A nanobody against a phosphate ABC transporter substrate-binding protein

The binder covered a patch of helix, strand and loop on a phosphate ABC transporter substrate-binding protein from unclassified Gammaproteobacteria, a surface mixing charged and hydrophobic side chains. All structures and binding outcomes here were predicted by computation, not measured.

Target sequence: MLSMLFMMSVFSVVLAEPDEEDTFYIIVNKNNSIETITIGQLSRVFTKKTKKFDNGVAALPIAQRASRSVTQLFNLRVLKKNAKQLKYYWSRKMFSGSSKPPKALSSDMEVEKFVASLQNAIGYVSQLPTSTQVKVLTVEP

Starting nanobody: QVQLVESGGGLVQVGGSLRLSCVVSGSISDGYSIGWYRQAPGKRREMVADIKIFGRIKYAGSVKGRFTISRDNAKKTSYLQMNNVKPEDTGVYYCRLSFIGGYWGQGTQVTVSS

This is the structural model for those sequences.
């Protein structure tokens, strides 16, 4: 009888609250000339259907690891692809030799640091950036 | 541009009920989360209730069992039903929409009086 109560308390402690931020921010280098981007343009850049922003400036997409919640959210809202669909997409692109998935970093901090160092980089983060060397884009439908 | 307009605020007696509405306008898909925050004078803005993108609902502990959040995607409207209100529920209530970044409404005042 006492052992069942002990197991119940252990279970409640194990379930940490998930990250409740249901958003992300698109960041570029402070010196990048763009201020806005559409969801469609963002999708084309991150699927490497284009290598440039609409203004002709080179675009280097920086992703985060697939296991991160921010990456899953970005893929659903911007790419409109689940993990299986995205895996299939990149398998075809890599097989044909045309492109590889964007570089995937392990944290918001690494993305901020990388974007801060590369004028043409574009990435996504789960919280507003802290670096003054990056800026947040306005995302339009 | 996405805009959020809150309504339904006002004066309510302790133990009473009030229903807030937040209408979302502009071009946006239905894949957003939407919630309610409040700010009492001299305090930080705090989450009250939120409907996450996956349908999970979260409440602040102080309102659980008394407040109910809902949404009508066809009308692009979120509701906050406030029951059994207490003096500490007084403040400006803001609607927040999260999709890519976040959007805030202008706020609506709720004043709980005895």
């Amino acid at each position: 009888m006492l052992s069942m109560l002990f197991m119940m308390s252990v279970f409640s402690v194990v379930l940490a609250e998930p990250d409740e931020e249901d958003t992300f921010y698109i960041i570029v280098n402070k010196n990048n000339s763009i201020e806005t981007i559409t969801i469609g343009q963002l999708s084309r850049v991150f699927t490497k259907k284009t290598k440039k922003f609409d203004n002709g400036v080179a675009a280097l997409p920086i992703a985060q690891r697939a296991s991160r919640s921010v990456t899953q959210l970005f893929n659903l809202r911007v790419l409109k692809k689940n993990a299986k669909q995205l895996k299939y997409y990149w398998s075809r692109k890599m097989f044909s030799g045309s492109s590889k998935p964007p570089k995937a970093l392990s944290s918001d901090m690494e993305v901020e640091k990388f974007v801060a160092s590369l004028q043409n980089a574009i990435g996504y983060v789960s919280q507003l950036p802290t670096s003054t060397q990056v800026k947040v884009l306005t995302v339009e439908p | 541009q996405v805009q959020l307009v809150e309504s339904g605020g006002g004066l309510v007696q302790v133990g009473g009920s009030l229903r807030l509405s937040c209408v979302v306008s502009g071009s946006i898909s239905d894949g957003y989360s939407i919630g309610w925050y409040r700010q009492a004078p001299g305090k930080r803005r705090e989450m009250v209730a939120d409907i996450k993108i996956f349908g999970r609902i979260k409440y602040a502990g102080s309102v659980k069992g008394r407040f109910t959040i809902s949404r009508d995607n066809a009308k692009k409207t979120s509701y906050l039903q406030m029951n059994n209100v207490k003096p500490e529920d007084t403040g400006v209530y803001y609607c927040r929409l999260s999709f890519i970044g976040g959007y805030w409404g202008q706020g609506t005042q709720v004043t709980v009086s005895s």

Residues are numbered sequentially along each chain, not by an antibody scheme. Mutations were always in the binder, and each variant was compared with the template, the best design up to that point.

Variant 1. F99→Y/I100→L changed CDR3, where F99 lay against target R77 and made backbone hydrogen bonds to T23 and R77, and I100 rested on target F24, I39 and V139. The pair was predicted to weaken binding greatly. No reliable pose emerged, and the added hydroxyl could not be judged separately from the altered branching.

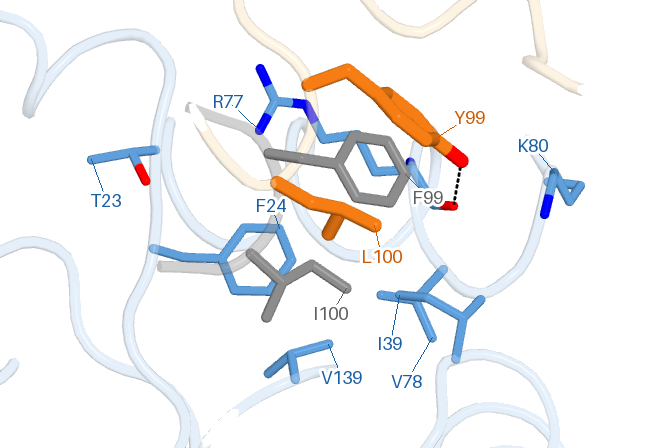
F99→Y/I100→L near target T23, F24, I39, R77 and V139, with old side chains gray, new ones orange and target residues blue. Here and below, any dashes link polar atoms that lie close in one sampled model; the text counts only contacts that most of the models share.

Variant 2. F54→Y added a hydroxyl to a CDR2 ring that only grazed target L76. The modelled complex stayed about as stable as before. Y54 made no lasting contact, suggesting a peripheral position.

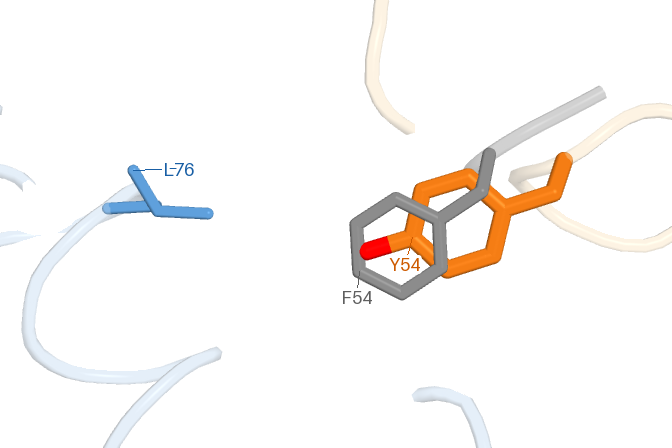
F54→Y beside target L76.

Variant 3. S33→E replaced a small CDR1 residue lying against target D22. Predicted binding fell sharply. The binder's placement became uncertain, plausibly because a longer, negative side chain was a poor neighbor for aspartate.

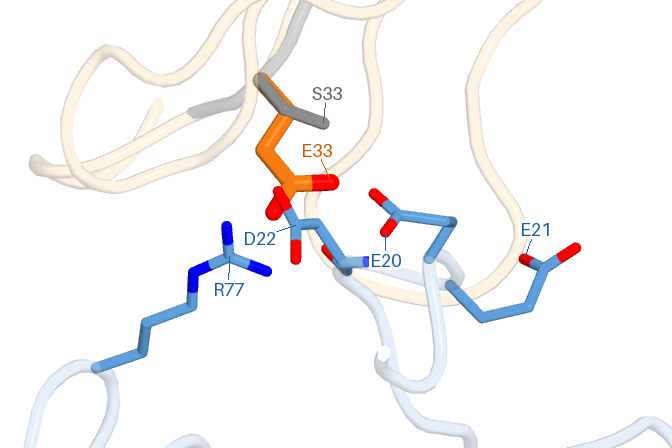
S33→E overlaid on the template's pose, with target E20, E21, D22 and R77.

Variant 4. G101→E gave a side chain to the CDR3 glycine whose backbone hydrogen-bonded to target T23 and the main chain of F24. The mutation was predicted to weaken binding severely. No dependable pose remained; such close backbone pairing probably left little room for a side chain.

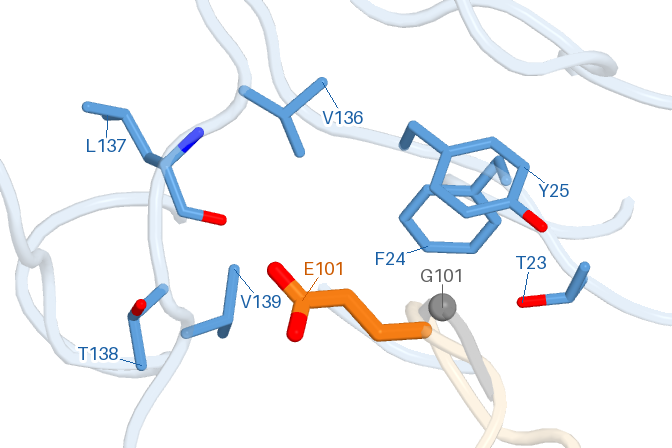
G101→E overlaid on the template's pose, with target T23, F24, Y25 and V139.

Variant 5. S27→K/F99→I altered CDR1's contact with target P141 and the CDR3 ring against target R77. Owing to the pair, the modelled complex weakened greatly. Its geometry was unresolved. Losing an aromatic face against arginine may have mattered, but neither mutation was isolated.

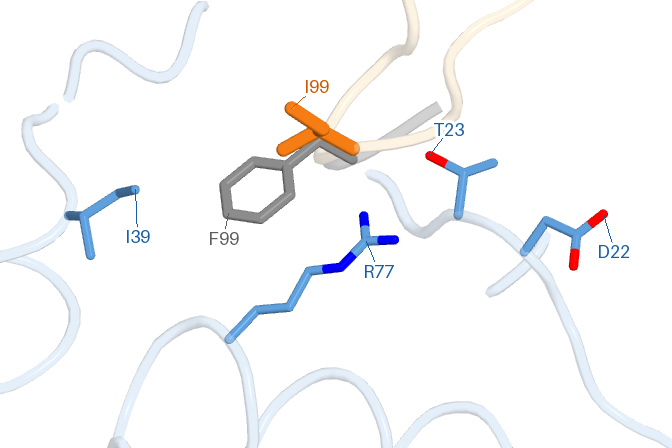
F99→I with target D22, T23, I39 and R77.

Variant 6. S27→N/I100→N put amides in place of the serine against target P141 and the isoleucine against F24, I39 and V139. Predicted binding was much poorer. No convincing pose was found. Asparagine seemed ill suited to the hydrophobic surroundings of position 100, though S27→N may have contributed.

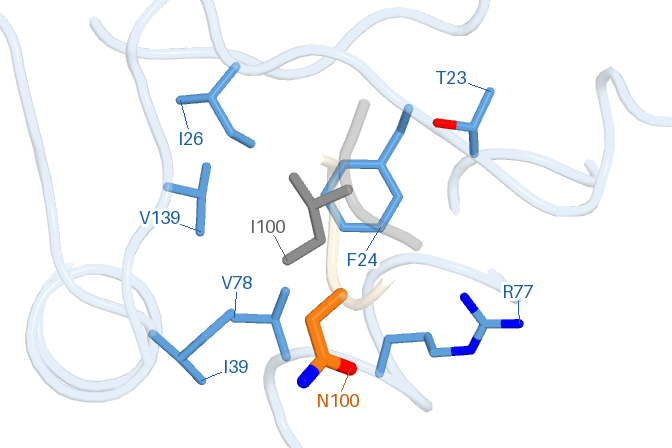
I100→N among target F24, I26, I39, V78 and V139.

Variant 7. S27→T added a methyl group to the serine against target P141. It left predicted binding essentially unchanged. T27 kept the contact, the methyl apparently adding little, and the starting design remained the template.

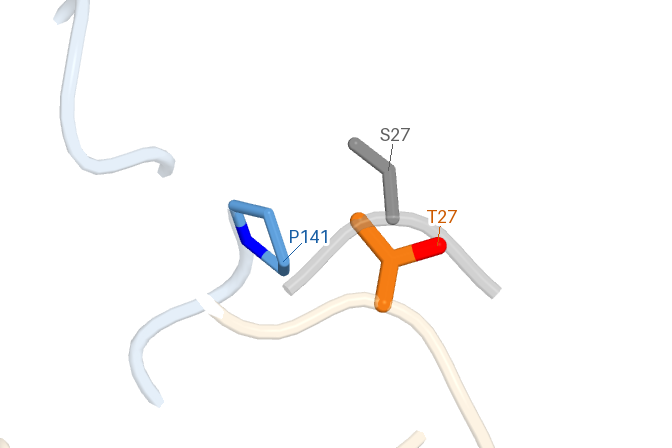
S27→T beside target P141.

Variant 8. I53→L/R96→S changed CDR2's I53, which touched target D22 and made a backbone hydrogen bond to it, and CDR3's R96, which brushed target E21, T23 and Y25. The computed complex became far weaker. No trustworthy pose showed why; removing a positive charge near an acidic loop and reshaping position 53 were both possible causes.

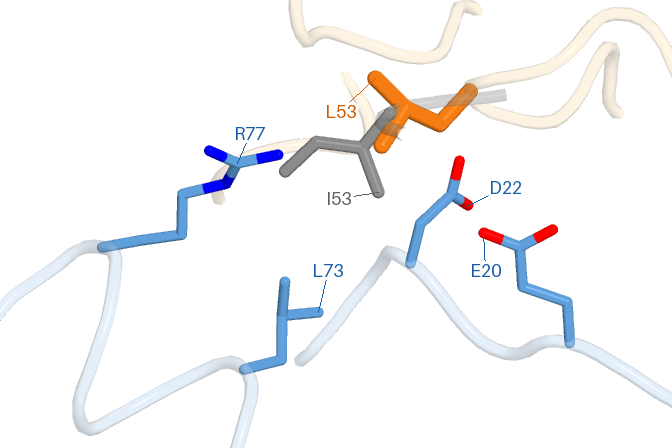
I53→L with target E20, D22, L73 and R77.

Variant 9. G31→L enlarged a CDR1 glycine that made a backbone hydrogen bond to target R77. The mutation improved predicted binding. L31 kept that bond and settled against target L76, while binder S98 gained a backbone hydrogen bond to R77 and S27 loosened from P141. The new hydrophobic contact likely supplied the gain, and this variant became the template.

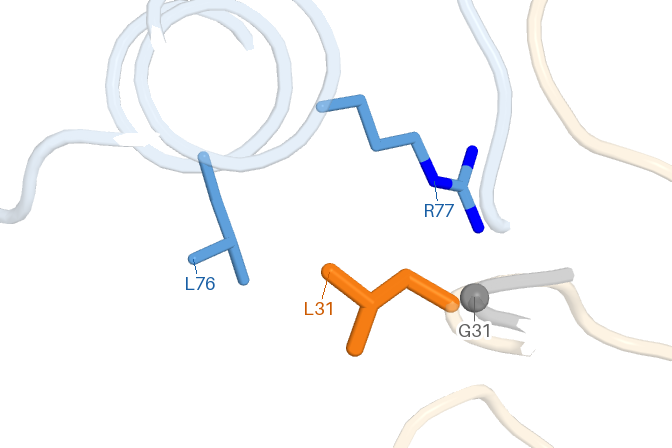
G31→L beside target L76 and R77.

Variant 10. D30→S/G101→F changed a CDR1 residue without a persistent target contact and the glycine bonded to target T23 and F24. Together they were predicted to weaken binding drastically. The binder had no well-defined position, consistent with crowding at 101, although D30→S was not tested alone.

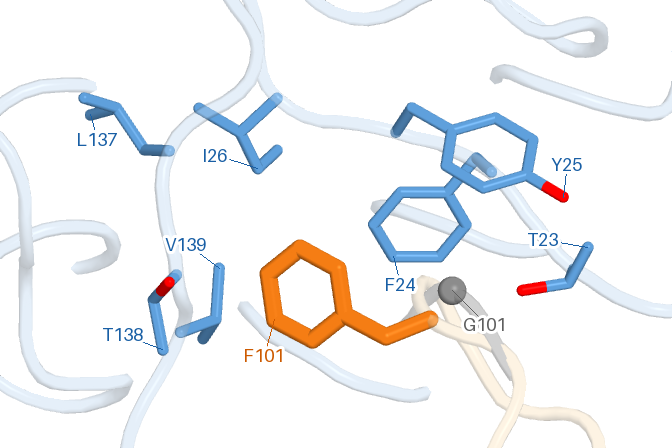
G101→F overlaid on the template's pose, with target T23, F24, Y25 and V139.

Variant 11. S33→D/K52→T replaced a CDR1 and a CDR2 residue that both lay against target D22. With these mutations, the modelled complex weakened greatly. No credible pose survived. Adding an acid and removing a base beside D22 probably made the local charge unfavorable, though their shares were unknown.

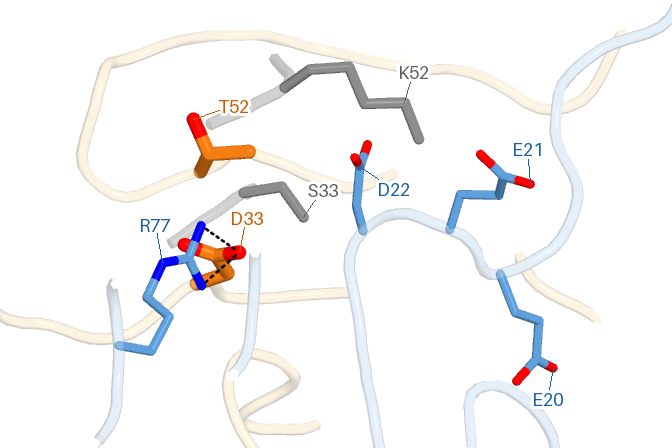
S33→D/K52→T near target E20, E21, D22 and R77.

Variant 12. L31→I rearranged the side chain that touched target L76, at a position with a backbone hydrogen bond to R77. Predicted binding dropped steeply. The pose became unreliable. Since glycine and leucine both fitted, isoleucine's branch next to the backbone may have strained the loop or crowded the target.

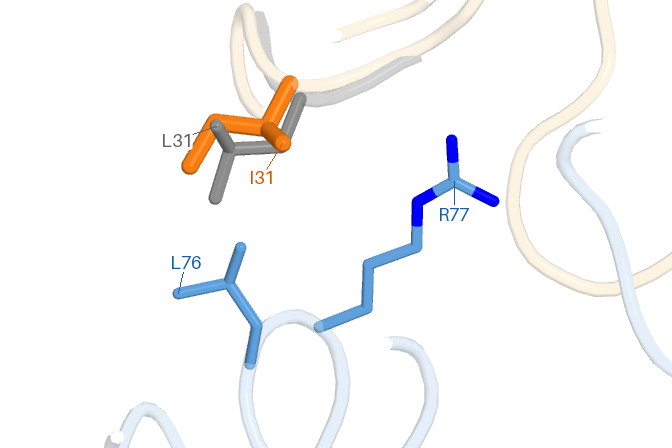
L31→I overlaid on the template's pose, with target L76 and R77.

Variant 13. I100→L, this time alone, changed the residue seated on target F24, I39 and V139. It was predicted to weaken binding greatly. No secure pose was obtained, implying that this patch required a particular shape as well as hydrophobicity. This mutation could have sufficed to explain variant 1, leaving the effect of F99→Y unknown.

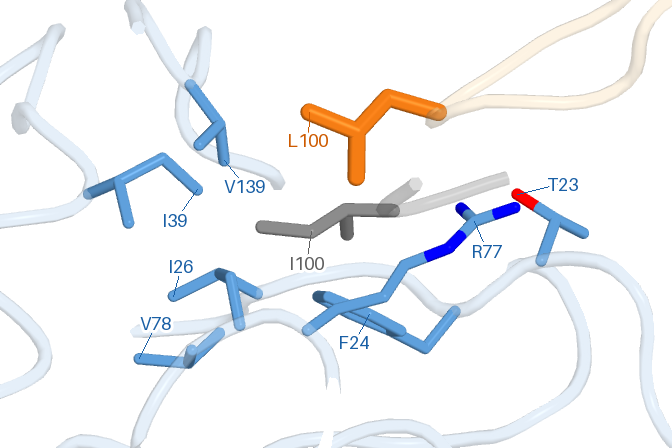
I100→L among target F24, I26, I39, V78 and V139.

Variant 14. I53→N/S98→D changed the CDR2 residue touching and backbone-bonded to target D22, and the CDR3 serine with a backbone hydrogen bond to target R77. Owing to the pair, the computed complex weakened. N53 hydrogen-bonded to R77; D98 kept the backbone bond and touched D22 and T23. Binder K52 gained a salt bridge to D22, but D98 and binder D50 both sat close to that same negative charge. L31 also lost its contacts with L76 and R77, and F99 no longer lay against R77. Repulsion and lost packing apparently outweighed the new bonds.

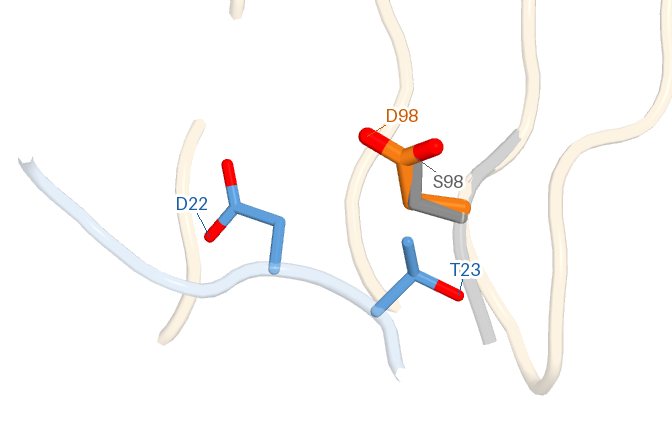
S98→D beside target D22 and T23.

Variant 15. S27→V/G101→D replaced a serine now only skimming target P141 and the glycine bonded to T23 and F24. Binding was predicted to be far weaker. No clear pose formed. S27→V was not isolated, but every variant with a side chain at 101 had fared similarly, pointing to a need for glycine.

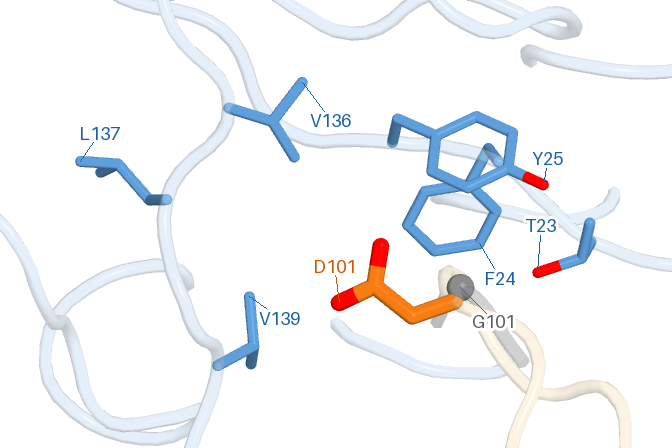
G101→D overlaid on the template's pose, with target T23, F24, Y25 and V139.

Variant 16. S33→T/S98→M enlarged the serine against target D22 and the serine backbone-bonded to target R77. The pair strengthened predicted binding. T33 stayed against D22, M98 reached target P18 and D22, and binder K52 formed a salt bridge with D22. Against this, binder D50 approached D22, I53 lost its backbone bond to it, and F99 lost a contact with target I39. Larger, uncharged side chains may have fitted the acidic loop more closely without adding repulsion, though neither could be credited alone. Both were carried into the new template.

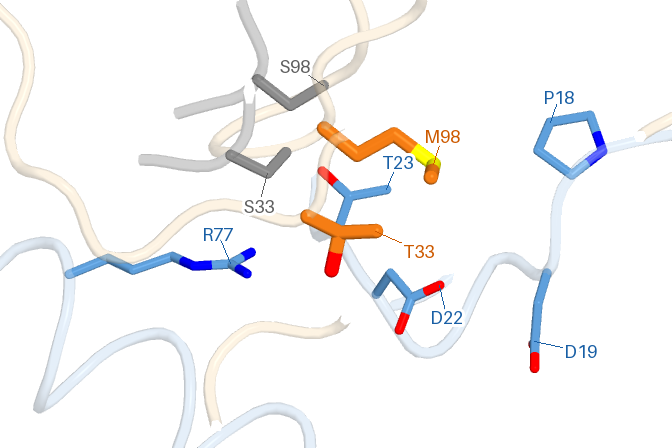
S33→T/S98→M with target P18, D19, D22, T23 and R77.

Variant 17. S27→R/G102→I changed the serine at the fringe of target P141 and a CDR3 glycine with no stable target contact. With this pair, the modelled complex strengthened. R27 still only grazed P141, and I102 lightly touched target T23 and Y25. Binder I28 now met P141, M98 shifted from P18 to T23, and D50 moved away from D22, while a salt bridge between binder K58 and target D19 was lost. The new side chains' own contacts explained little, so the gain may have come from these rearrangements. Both mutations were kept.

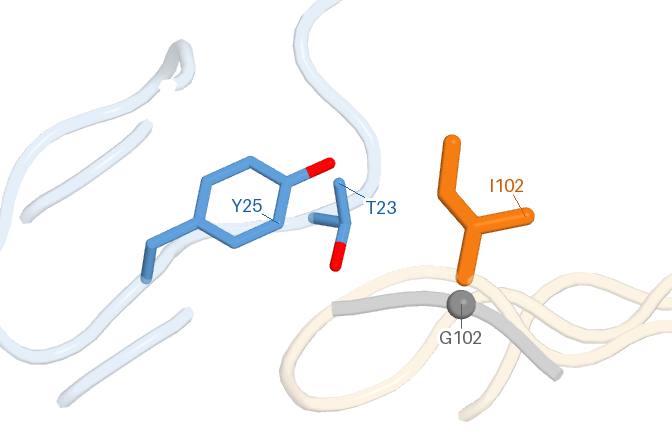
G102→I beside target T23 and Y25.

Variant 17 was the best design overall. It carried S27→R/G31→L/S33→T/S98→M/G102→I, had a confidently modelled interface, and was predicted to bind far better than the starting nanobody.

Final sequence: QVQLVESGGGLVQVGGSLRLSCVVSGRISDLYTIGWYRQAPGKRREMVADIKIFGRIKYAGSVKGRFTISRDNAKKTSYLQMNNVKPEDTGVYYCRLMFIGIYWGQGTQVTVSS

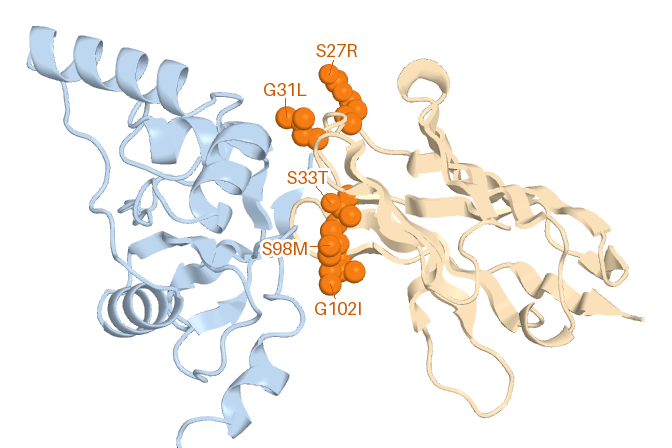
The final complex, with the target pale blue, the binder pale orange and side chains differing from the start as orange spheres.

The predictions favored an intact CDR3 core: F99 against target R77, isoleucine at 100 on target F24, I39 and V139, and glycine at 101 for backbone bonding to T23 and F24. The case for phenylalanine was less certain, since it was never changed alone. In CDR1, they favored leucine at 31, reaching target L76 while keeping the backbone bond to R77.

Around target D22, the preferred design offered a positive K52 for a salt bridge, a small hydroxyl-bearing T33 for a hydrogen bond, and an uncharged M98 for packing. Binder Q1, V2 and I28 covered target P141, and nearby position 27 accommodated serine, threonine or arginine. The predictions argued against acidic residues at 33 or 98, any side chain at 101, a polar residue at 100, and treating leucine and isoleucine as interchangeable at 31 or 100.